The binder covers a mostly helical surface, rich in aromatic side chains and bordered by loops, on a JAB1/MPN/MOV34 metalloenzyme domain-containing protein from a Candidatus Lokiarchaeota archaeon. All structures and binding effects here are computational predictions, not experimental measurements.

Target sequence: MNVYSRIKIRRSHLNILNEWALECAPMEAPALLVGKVETKNNGELIAIVSDVYPMPNIEQSTVRFQIDPEEYYKIFQAAEEENKLIVGIFHSHPMEAKPSGVDLPFMKLHGNIWVILSTTQQENRLKAYQYINDRLNKIKIEIVE

Starting sequence of the 94-residue minibinder: QRLERIVKFVIKILRELREENKGNKKASEVIAEYIEKLEPILEEIEEKGVFDEEEYEEFSEKVLDILFDLLEKMKGEDKKMYEVAKILIMSFRR

Modelled complex:
């Protein structure tokens, strides 16, 4: 089972995600991160985001989110057709940029990278995590200009 | 009503995956077993019609329990099925 060393996200995509989070605040604002995985010669895994999909939170909650299953599945199918995958899940928190108790069960099952943005913190507002091998791992975010 | 639509979609996707996996008898039989577990729950949801918050949570947890069990059974068996099961789970309220 492989841990990602980092996730590469374009500045323009982060701007989209930040605007989405602010638009939805204080409600959680989810998004799907689509792209590819690069394996370096040393076995290092790097997630490279090529597309971001802001998704309505059909739960309309400050502590939970729910993505419409049909839209989620459509994005999964479209990614497969382009030899891409959903490399991560983004959502915003009206508190700290870290997994909540309600996030952890889903993170344990997915193995994908979770990118969390705080809409209220001034520093350390954007963090990435992967729950794998019974550990919550911090994942480096590399911003591509 | 939202829950009914979601569970109908879950069953629809599982049926499609069962068909796609008919050449893998073990996988398709496992999928069929879980469809059979979900169908009575959908019938209860359809009969109930209107849900309060507690009822929504109760039925959601019933479906999620089944999907988590399916996910565990498909781990290492079918990569696409495992990924789809994760998507279906993520489609429920956390």
């Amino acid at each position: 089972m492989n841990v990602y060393s980092r996730i590469k996200i374009r500045r323009s995509h982060l701007n989209i995600l930040n605007e989405w989070a602010l638009e939805c605040a204080p409600m959680e604002a989810p998004a799907l991160l689509v792209g590819k995985v690069e394996t370096k010669n040393n076995g290092e895994l790097i997630a490279i985001v090529s597309d971001v999909y802001p998704m309505p939170n059909i739960e309309q909650s400050t502590v939970r989110f729910q993505i419409d299953p049909e839209e989620y599945y459509k994005i999964f199918q479209a990614a497969e057709e382009e030899n891409k995958l959903i490399v991560g899940i983004f959502h915003s928190h009206p508190m700290e940029a870290k997994p909540s108790g309600v996030d952890l069960p889903f993170m344990k099952l997915h193995g994908n990278i979770w990118v969390i943005l705080s809409t209220t913190q001034q520093e350390n507002r954007l963090k990435a995590y992967q729950y794998i091998n019974d550990r919550l791992n911090k994942i480096k975010i590399e911003i591509v200009e | 009503q939202r829950l009914e639509r979601i569970v109908k979609f879950v069953i629809k996707i599982l049926r499609e995956l069962r068909e796609e996996n008919k050449g893998n008898k073990k996988a398709s039989e496992v999928i069929a077993e879980y469809i059979e577990k979900l169908e009575p729950i959908l019938e209860e949801i359809e009969e109930k019609g209107v849900f309060d918050e507690e009822e929504y949570e109760e039925f959601s947890e019933k479906v999620l329990d089944i999907l988590f069990d399916l996910l565990e059974k498909m781990k290492g068996e079918d990569k696409k099925m495992y990924e789809v099961a994760k998507i279906l789970i993520m489609s429920f309220r956390r």

The target's helices present Pro69, Tyr72, Tyr73, Phe76, Glu80, Phe106, Leu109 and His110, while its loops supply Ile58, Glu59, Gln66 and Asp68. The binder meets them mainly through helices 1 and 4 and its tail. Each mutant is made from the best design so far and compared with it.

## Position 13

The binder's Ile13, in helix 1, rests on target Tyr73. Does Ile13→Val leave binding unchanged?

Yes, predicted binding is about the same. Valine still reaches Tyr73, so the extra carbon seems dispensable. The starting design stays.

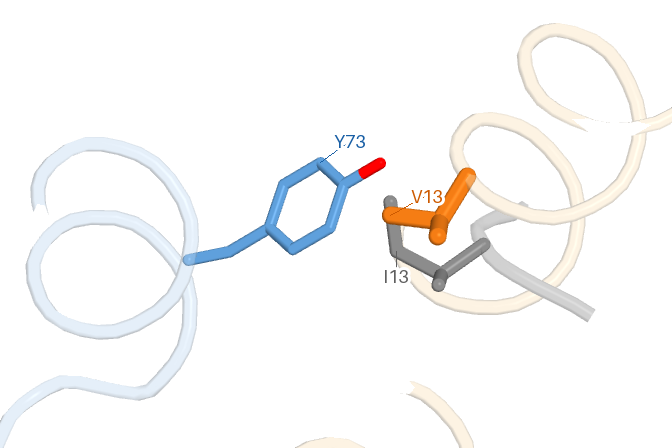
Ile13→Val beside target Tyr73, with the old side chain gray, the new one orange and target residues blue. Throughout, dashed lines are the polar contacts of just the one model drawn; the discussion ignores those that don't recur across predictions.

## Positions 13 and 94

Binder Ile13 touches target Tyr73, while the tail's Arg94 forms salt bridges with target Glu28 and Asp103 and lies against Phe65 and Phe106. Would Ile13→Phe with Arg94→Glu disrupt binding?

Yes, predicted binding suffers badly, and no reliable bound arrangement emerges. Phenylalanine may crowd Tyr73, or glutamate may repel the acidic residues; the pair cannot be separated. Both are dropped.

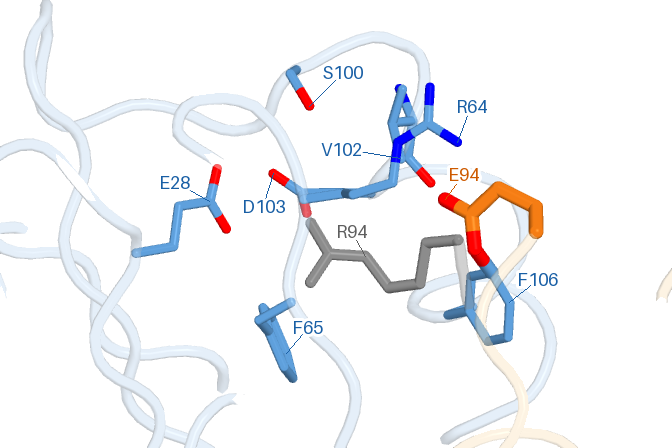
Arg94→Glu with target residues including Glu28, Phe65, Asp103 and Phe106.

## Positions 9 and 94

Binder Phe9, in helix 1, covers target Pro69, Glu70 and Tyr73, and Arg94 has its acidic and aromatic partners. Should we expect Phe9→Tyr with Arg94→Leu to leave binding intact, or change it?

It stays intact in the prediction. Tyrosine keeps Pro69 and Glu70 but loses Tyr73, and leucine touches only Phe106. The tail's salt bridges therefore look inessential. Neither replacement is kept.

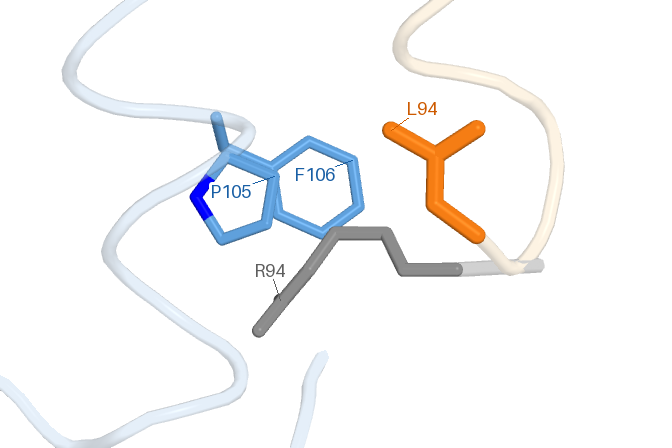
Arg94→Leu near target Pro105 and Phe106, with the old binder overlaid on the new pose.

## Positions 80 and 88

In helix 4, binder Lys80 forms a salt bridge with target Glu80, while Leu88 has no lasting target contact. How does Lys80→Arg with Leu88→Phe fare?

It is predicted to fare better and becomes the best design so far. Arginine keeps the salt bridge and also lies against target Phe76, plausibly because its flat charged group suits an aromatic neighbor. Phe88 makes no lasting contact but could help within the binder, so the credit remains open.

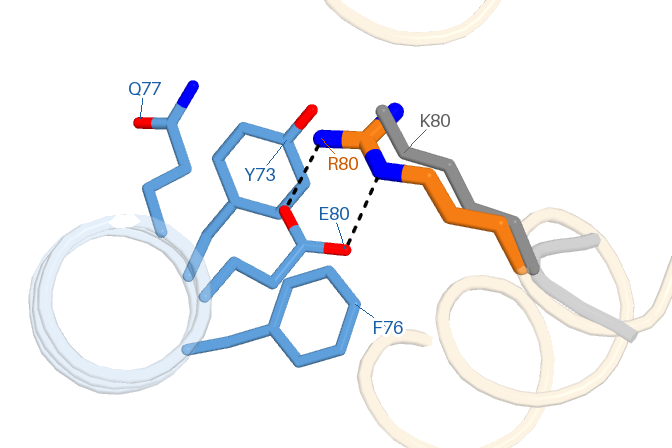
Lys80→Arg with target Tyr73, Phe76, Gln77 and Glu80.

## Position 61

Binder Glu61, in helix 3, has no consistent target partner. Does Glu61→Asp leave binding unchanged?

Yes, computed binding hardly moves. Aspartate keeps the charge and also stays clear of the target, which probably explains the tolerance. It is not retained.

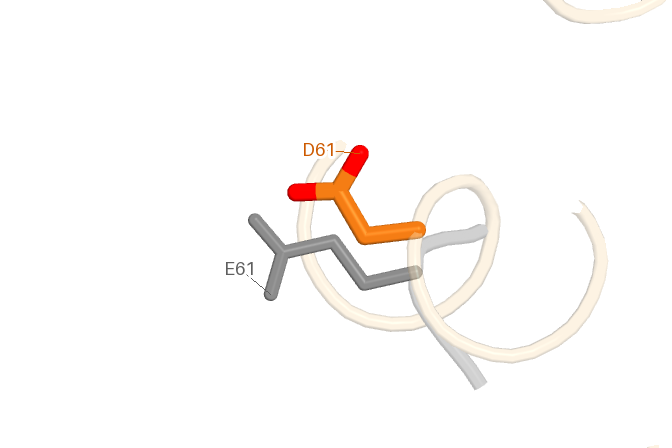
Glu61→Asp, with no target residue close enough to draw.

## Positions 84 and 92

In helix 4, binder Val84 nestles against target Tyr73 and Phe76, and Phe92 grazes target Gln66 and Phe106. Would Val84→Glu with Phe92→Gln disrupt binding?

Yes, predicted binding falls sharply, leaving no dependable model of the complex. Burying a charge against aromatic rings is a likely cost, though losing Phe92 could also unsettle the binder. The mutant is discarded.

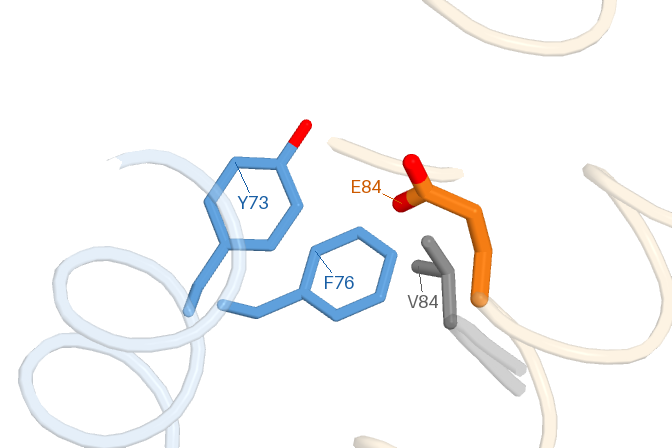
Val84→Glu beside target Tyr73 and Phe76.

## Positions 2 and 94

Binder Arg2, in helix 1, touches target Ile58, hydrogen-bonds to its backbone and to Gln66, and pairs with Glu59. Arg94 now touches target Phe106 and bonds through its backbone to Arg64. Should we expect Arg2→Gln with Arg94→Ser to preserve binding, or change it?

The model suggests it is preserved. Glutamine retains only the packing on Ile58, and serine touches target Phe65. These polar links at the binder's ends seem to add little. Both arginines stay.

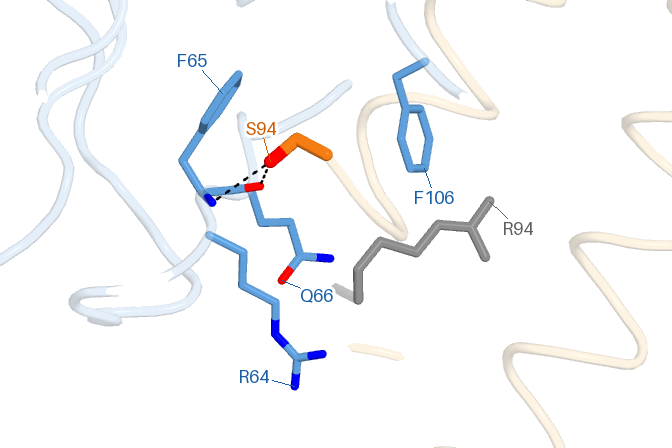
Arg94→Ser near target Arg64, Phe65, Gln66 and Phe106, with the old binder overlaid on the new pose.

## Position 18

Binder Arg18, in helix 1, makes no regular contact with the target. How does Arg18→Lys fare?

About equally, by prediction. Lysine has no target partner either, and keeping the charge probably disturbs little. It is not carried forward.

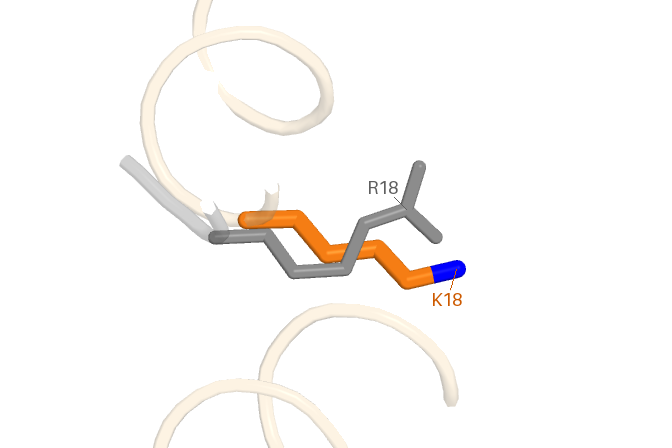
Arg18→Lys, with no target residue near enough to show.

## Position 80

Binder Arg80 lies on target Phe76 and pairs with target Glu80. Does Arg80→Asn leave binding unchanged?

No, predicted binding goes down. Asparagine only brushes those residues, and binder Val84 loses contact with Phe76. This lone replacement suggests that length, positive charge or both matter here. Arginine stays.

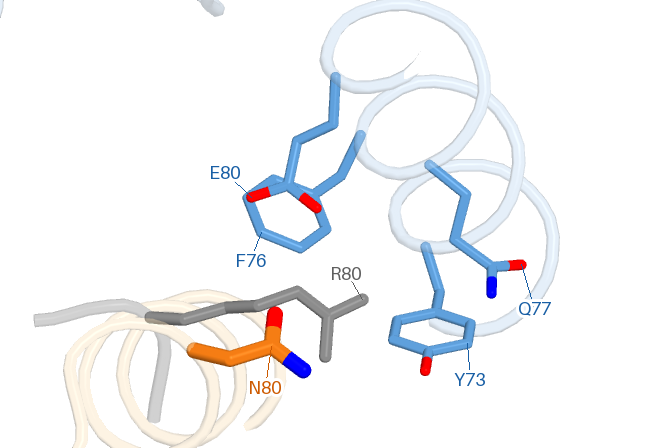
Arg80→Asn with target Tyr73, Phe76, Gln77 and Glu80.

## Position 91

Binder Ser91, ending helix 4, touches target Pro69 and bonds through its backbone to target Gln66. Would Ser91→Asp disrupt binding?

No, modelled binding looks undisturbed. Aspartate keeps the Pro69 contact without the hydrogen bond, which suggests that bond is expendable. Serine remains.

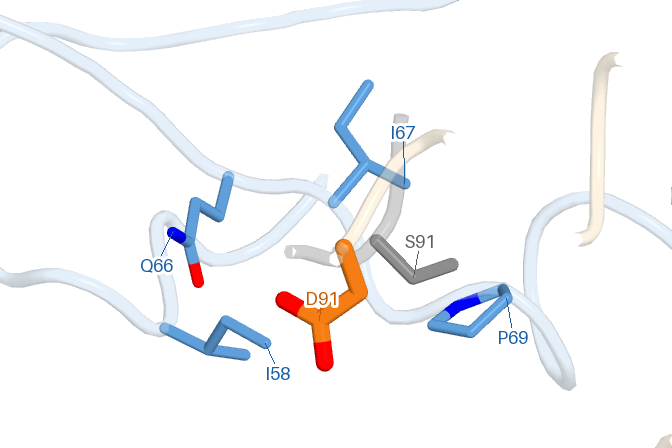
Ser91→Asp with target Ile58, Gln66, Ile67 and Pro69.

## Positions 13 and 93

Binder Ile13 sits on target Tyr73, and the tail's Arg93 forms a salt bridge with target Glu59. Should we expect Ile13→Leu with Arg93→Ser to leave binding intact, or change it?

Expect a predicted change for the worse. Leucine still touches Tyr73, while serine leaves Glu59 for target Phe106. That salt bridge vanishes harmlessly in earlier mutants, so the contacts offer no clear explanation. Both replacements are dropped.

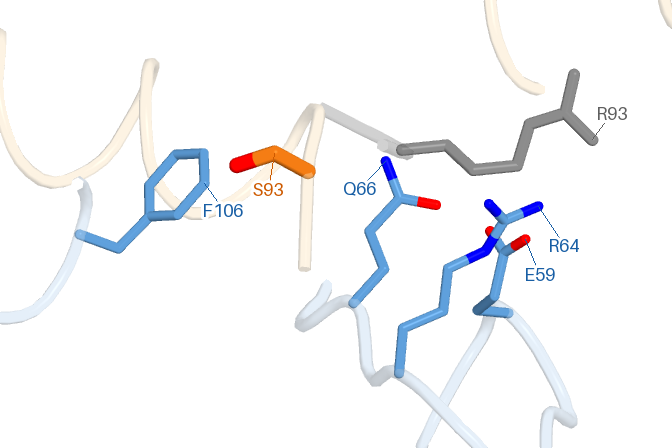
Arg93→Ser with target Glu59, Arg64, Gln66 and Phe106.

## Position 87

Binder Ile87, in the middle of helix 4, fits against target Tyr72, Tyr73 and Phe76. How does Ile87→Phe fare?

Far worse, according to the prediction. The ring keeps Tyr72 and Phe76, loses Tyr73 and reaches target Ile86. It is probably too bulky or rigid for this hollow, despite being hydrophobic. Isoleucine stays.

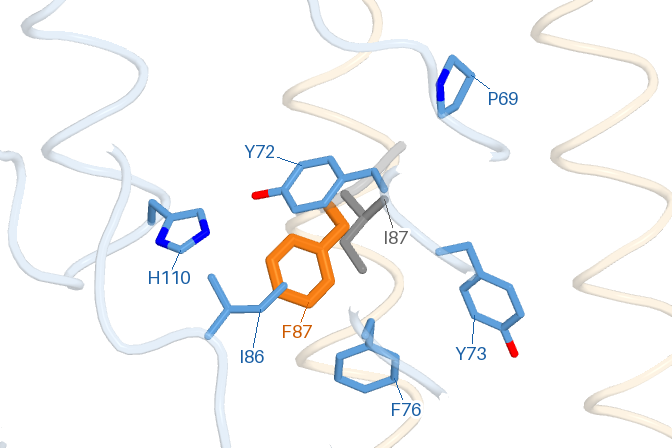
Ile87→Phe among target residues including Tyr72, Tyr73, Phe76 and Ile86.

## Positions 84 and 94

Binder Val84 contacts target Tyr73 and Phe76, and Arg94 contacts target Arg64 and Phe106. Does Val84→Ser with Arg94→Ile leave binding unchanged?

No, computed binding weakens, and the mutant is set aside. Serine trades nonpolar packing for a hydrogen bond to Tyr73, while isoleucine only skims the target. Since position 94 tolerates leucine and serine in other mutants, losing valine is the likelier cause, though it is not tested alone.

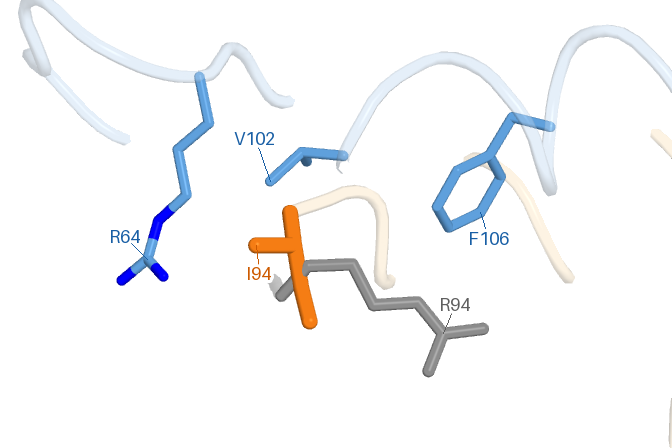
Arg94→Ile near target Arg64, Val102 and Phe106.

## Position 94

Binder Arg94 rests on target Phe106 and bonds through its backbone to target Arg64. Would Arg94→Lys disrupt binding?

No, predicted binding holds steady. Lysine keeps the backbone bond and gives up Phe106, again suggesting a forgiving position. The best design so far stands.

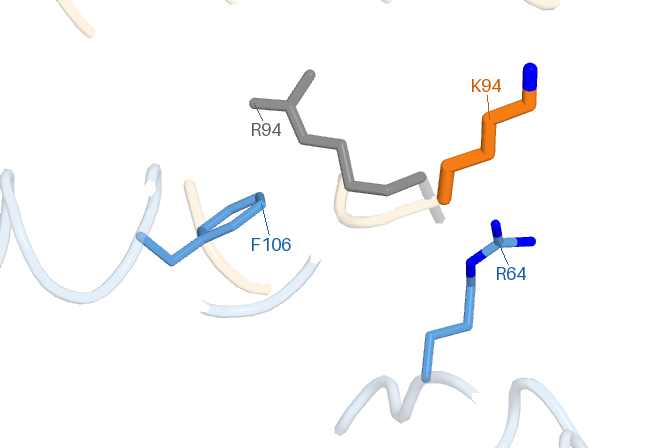
Arg94→Lys beside target Arg64 and Phe106.

## Positions 80 and 91

Binder Arg80 engages target Phe76 and Glu80, while Ser91 engages target Gln66 and Pro69. Should we expect Arg80→Asp with Ser91→Gly to preserve binding, or change it?

It changes greatly for the worse in the model. Aspartate puts a negative charge beside target Glu80, and repulsion would fit the smaller decline seen with neutral asparagine. Glycine keeps the backbone bond but loses Pro69 and may loosen the helix, so it could contribute. Neither is kept.

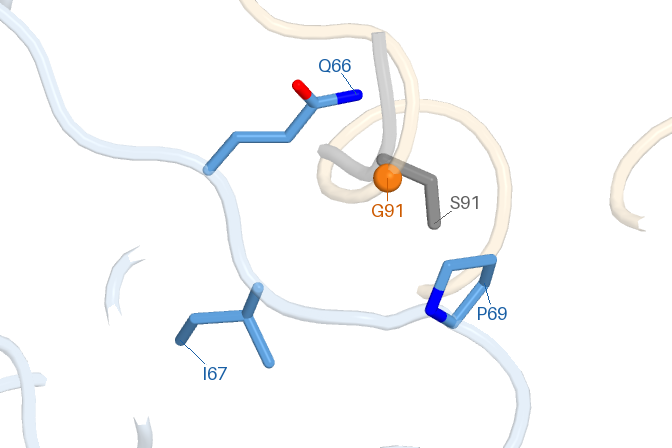
Ser91→Gly with target Gln66, Ile67 and Pro69.

## Positions 90 and 93

Binder Met90, in helix 4, reaches target Tyr72, Phe106, His110 and Trp114, and Arg93 pairs with target Glu59. How does Met90→Ser with Arg93→Met fare?

It is predicted to fare better and becomes the best design so far. Serine touches Phe106 and bonds through its backbone to target Gln66, while the new methionine lies across target Pro105 and Phe106. Covering that nonpolar patch may outweigh the lost contacts, but neither replacement is tested separately.

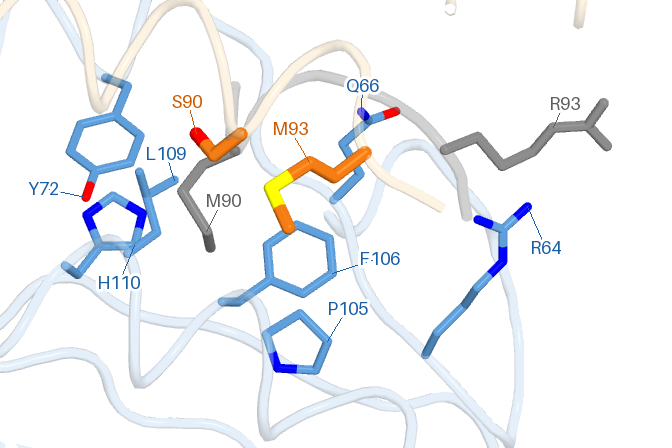
Met90→Ser and Arg93→Met with target residues including Gln66, Tyr72, Pro105 and Phe106.

## Position 6

Binder Ile6, in helix 1, leans on target Pro69. Does Ile6→His leave binding unchanged?

No, predicted binding goes up, and histidine is kept. It also rests on Pro69, while binder Arg2 regains its bond to the backbone of target Ile58 and loses the one to Gln66. A flat ring may suit proline better, though the contacts alone do not explain the gain.

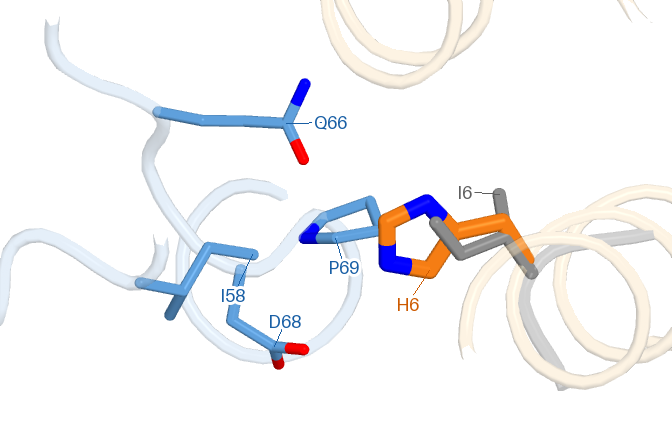
Ile6→His with target Ile58, Gln66, Asp68 and Pro69.

## What the target wants

The best design overall carries Ile6→His, Lys80→Arg, Leu88→Phe, Met90→Ser and Arg93→Met. Its interface is modelled with confidence, and it is predicted to bind far better than the starting design.

Final sequence: QRLERHVKFVIKILRELREENKGNKKASEVIAEYIEKLEPILEEIEEKGVFDEEEYEEFSEKVLDILFDLLEKMKGEDKRMYEVAKIFISSFMR

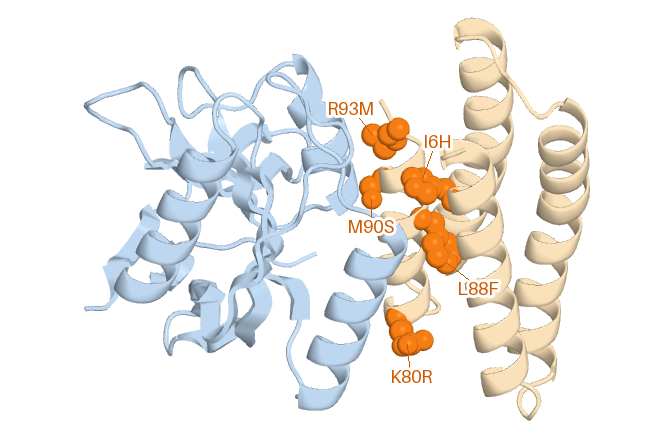
The final complex, with the target pale blue, the binder pale orange and side chains that differ from the start as orange spheres.

The predictions favor compact hydrophobic side chains at binder positions 84 and 87, against the target's Tyr72, Tyr73 and Phe76, and a long, positive one at binder position 80, facing target Glu80. In helix 1, they favor histidine at position 6 on target Pro69, and accept an aromatic ring at 9 and isoleucine or valine at 13. Near target Pro105 and Phe106, they favor binder Ser90 and Met93 as a pair. The tail's salt bridges appear less important.

They argue against phenylalanine at binder position 87 and a short, neutral side chain at 80. With less certainty, because these come from paired replacements, they also argue against an acid at 80, polar residues at 84, and combining phenylalanine at 13 with glutamate at 94.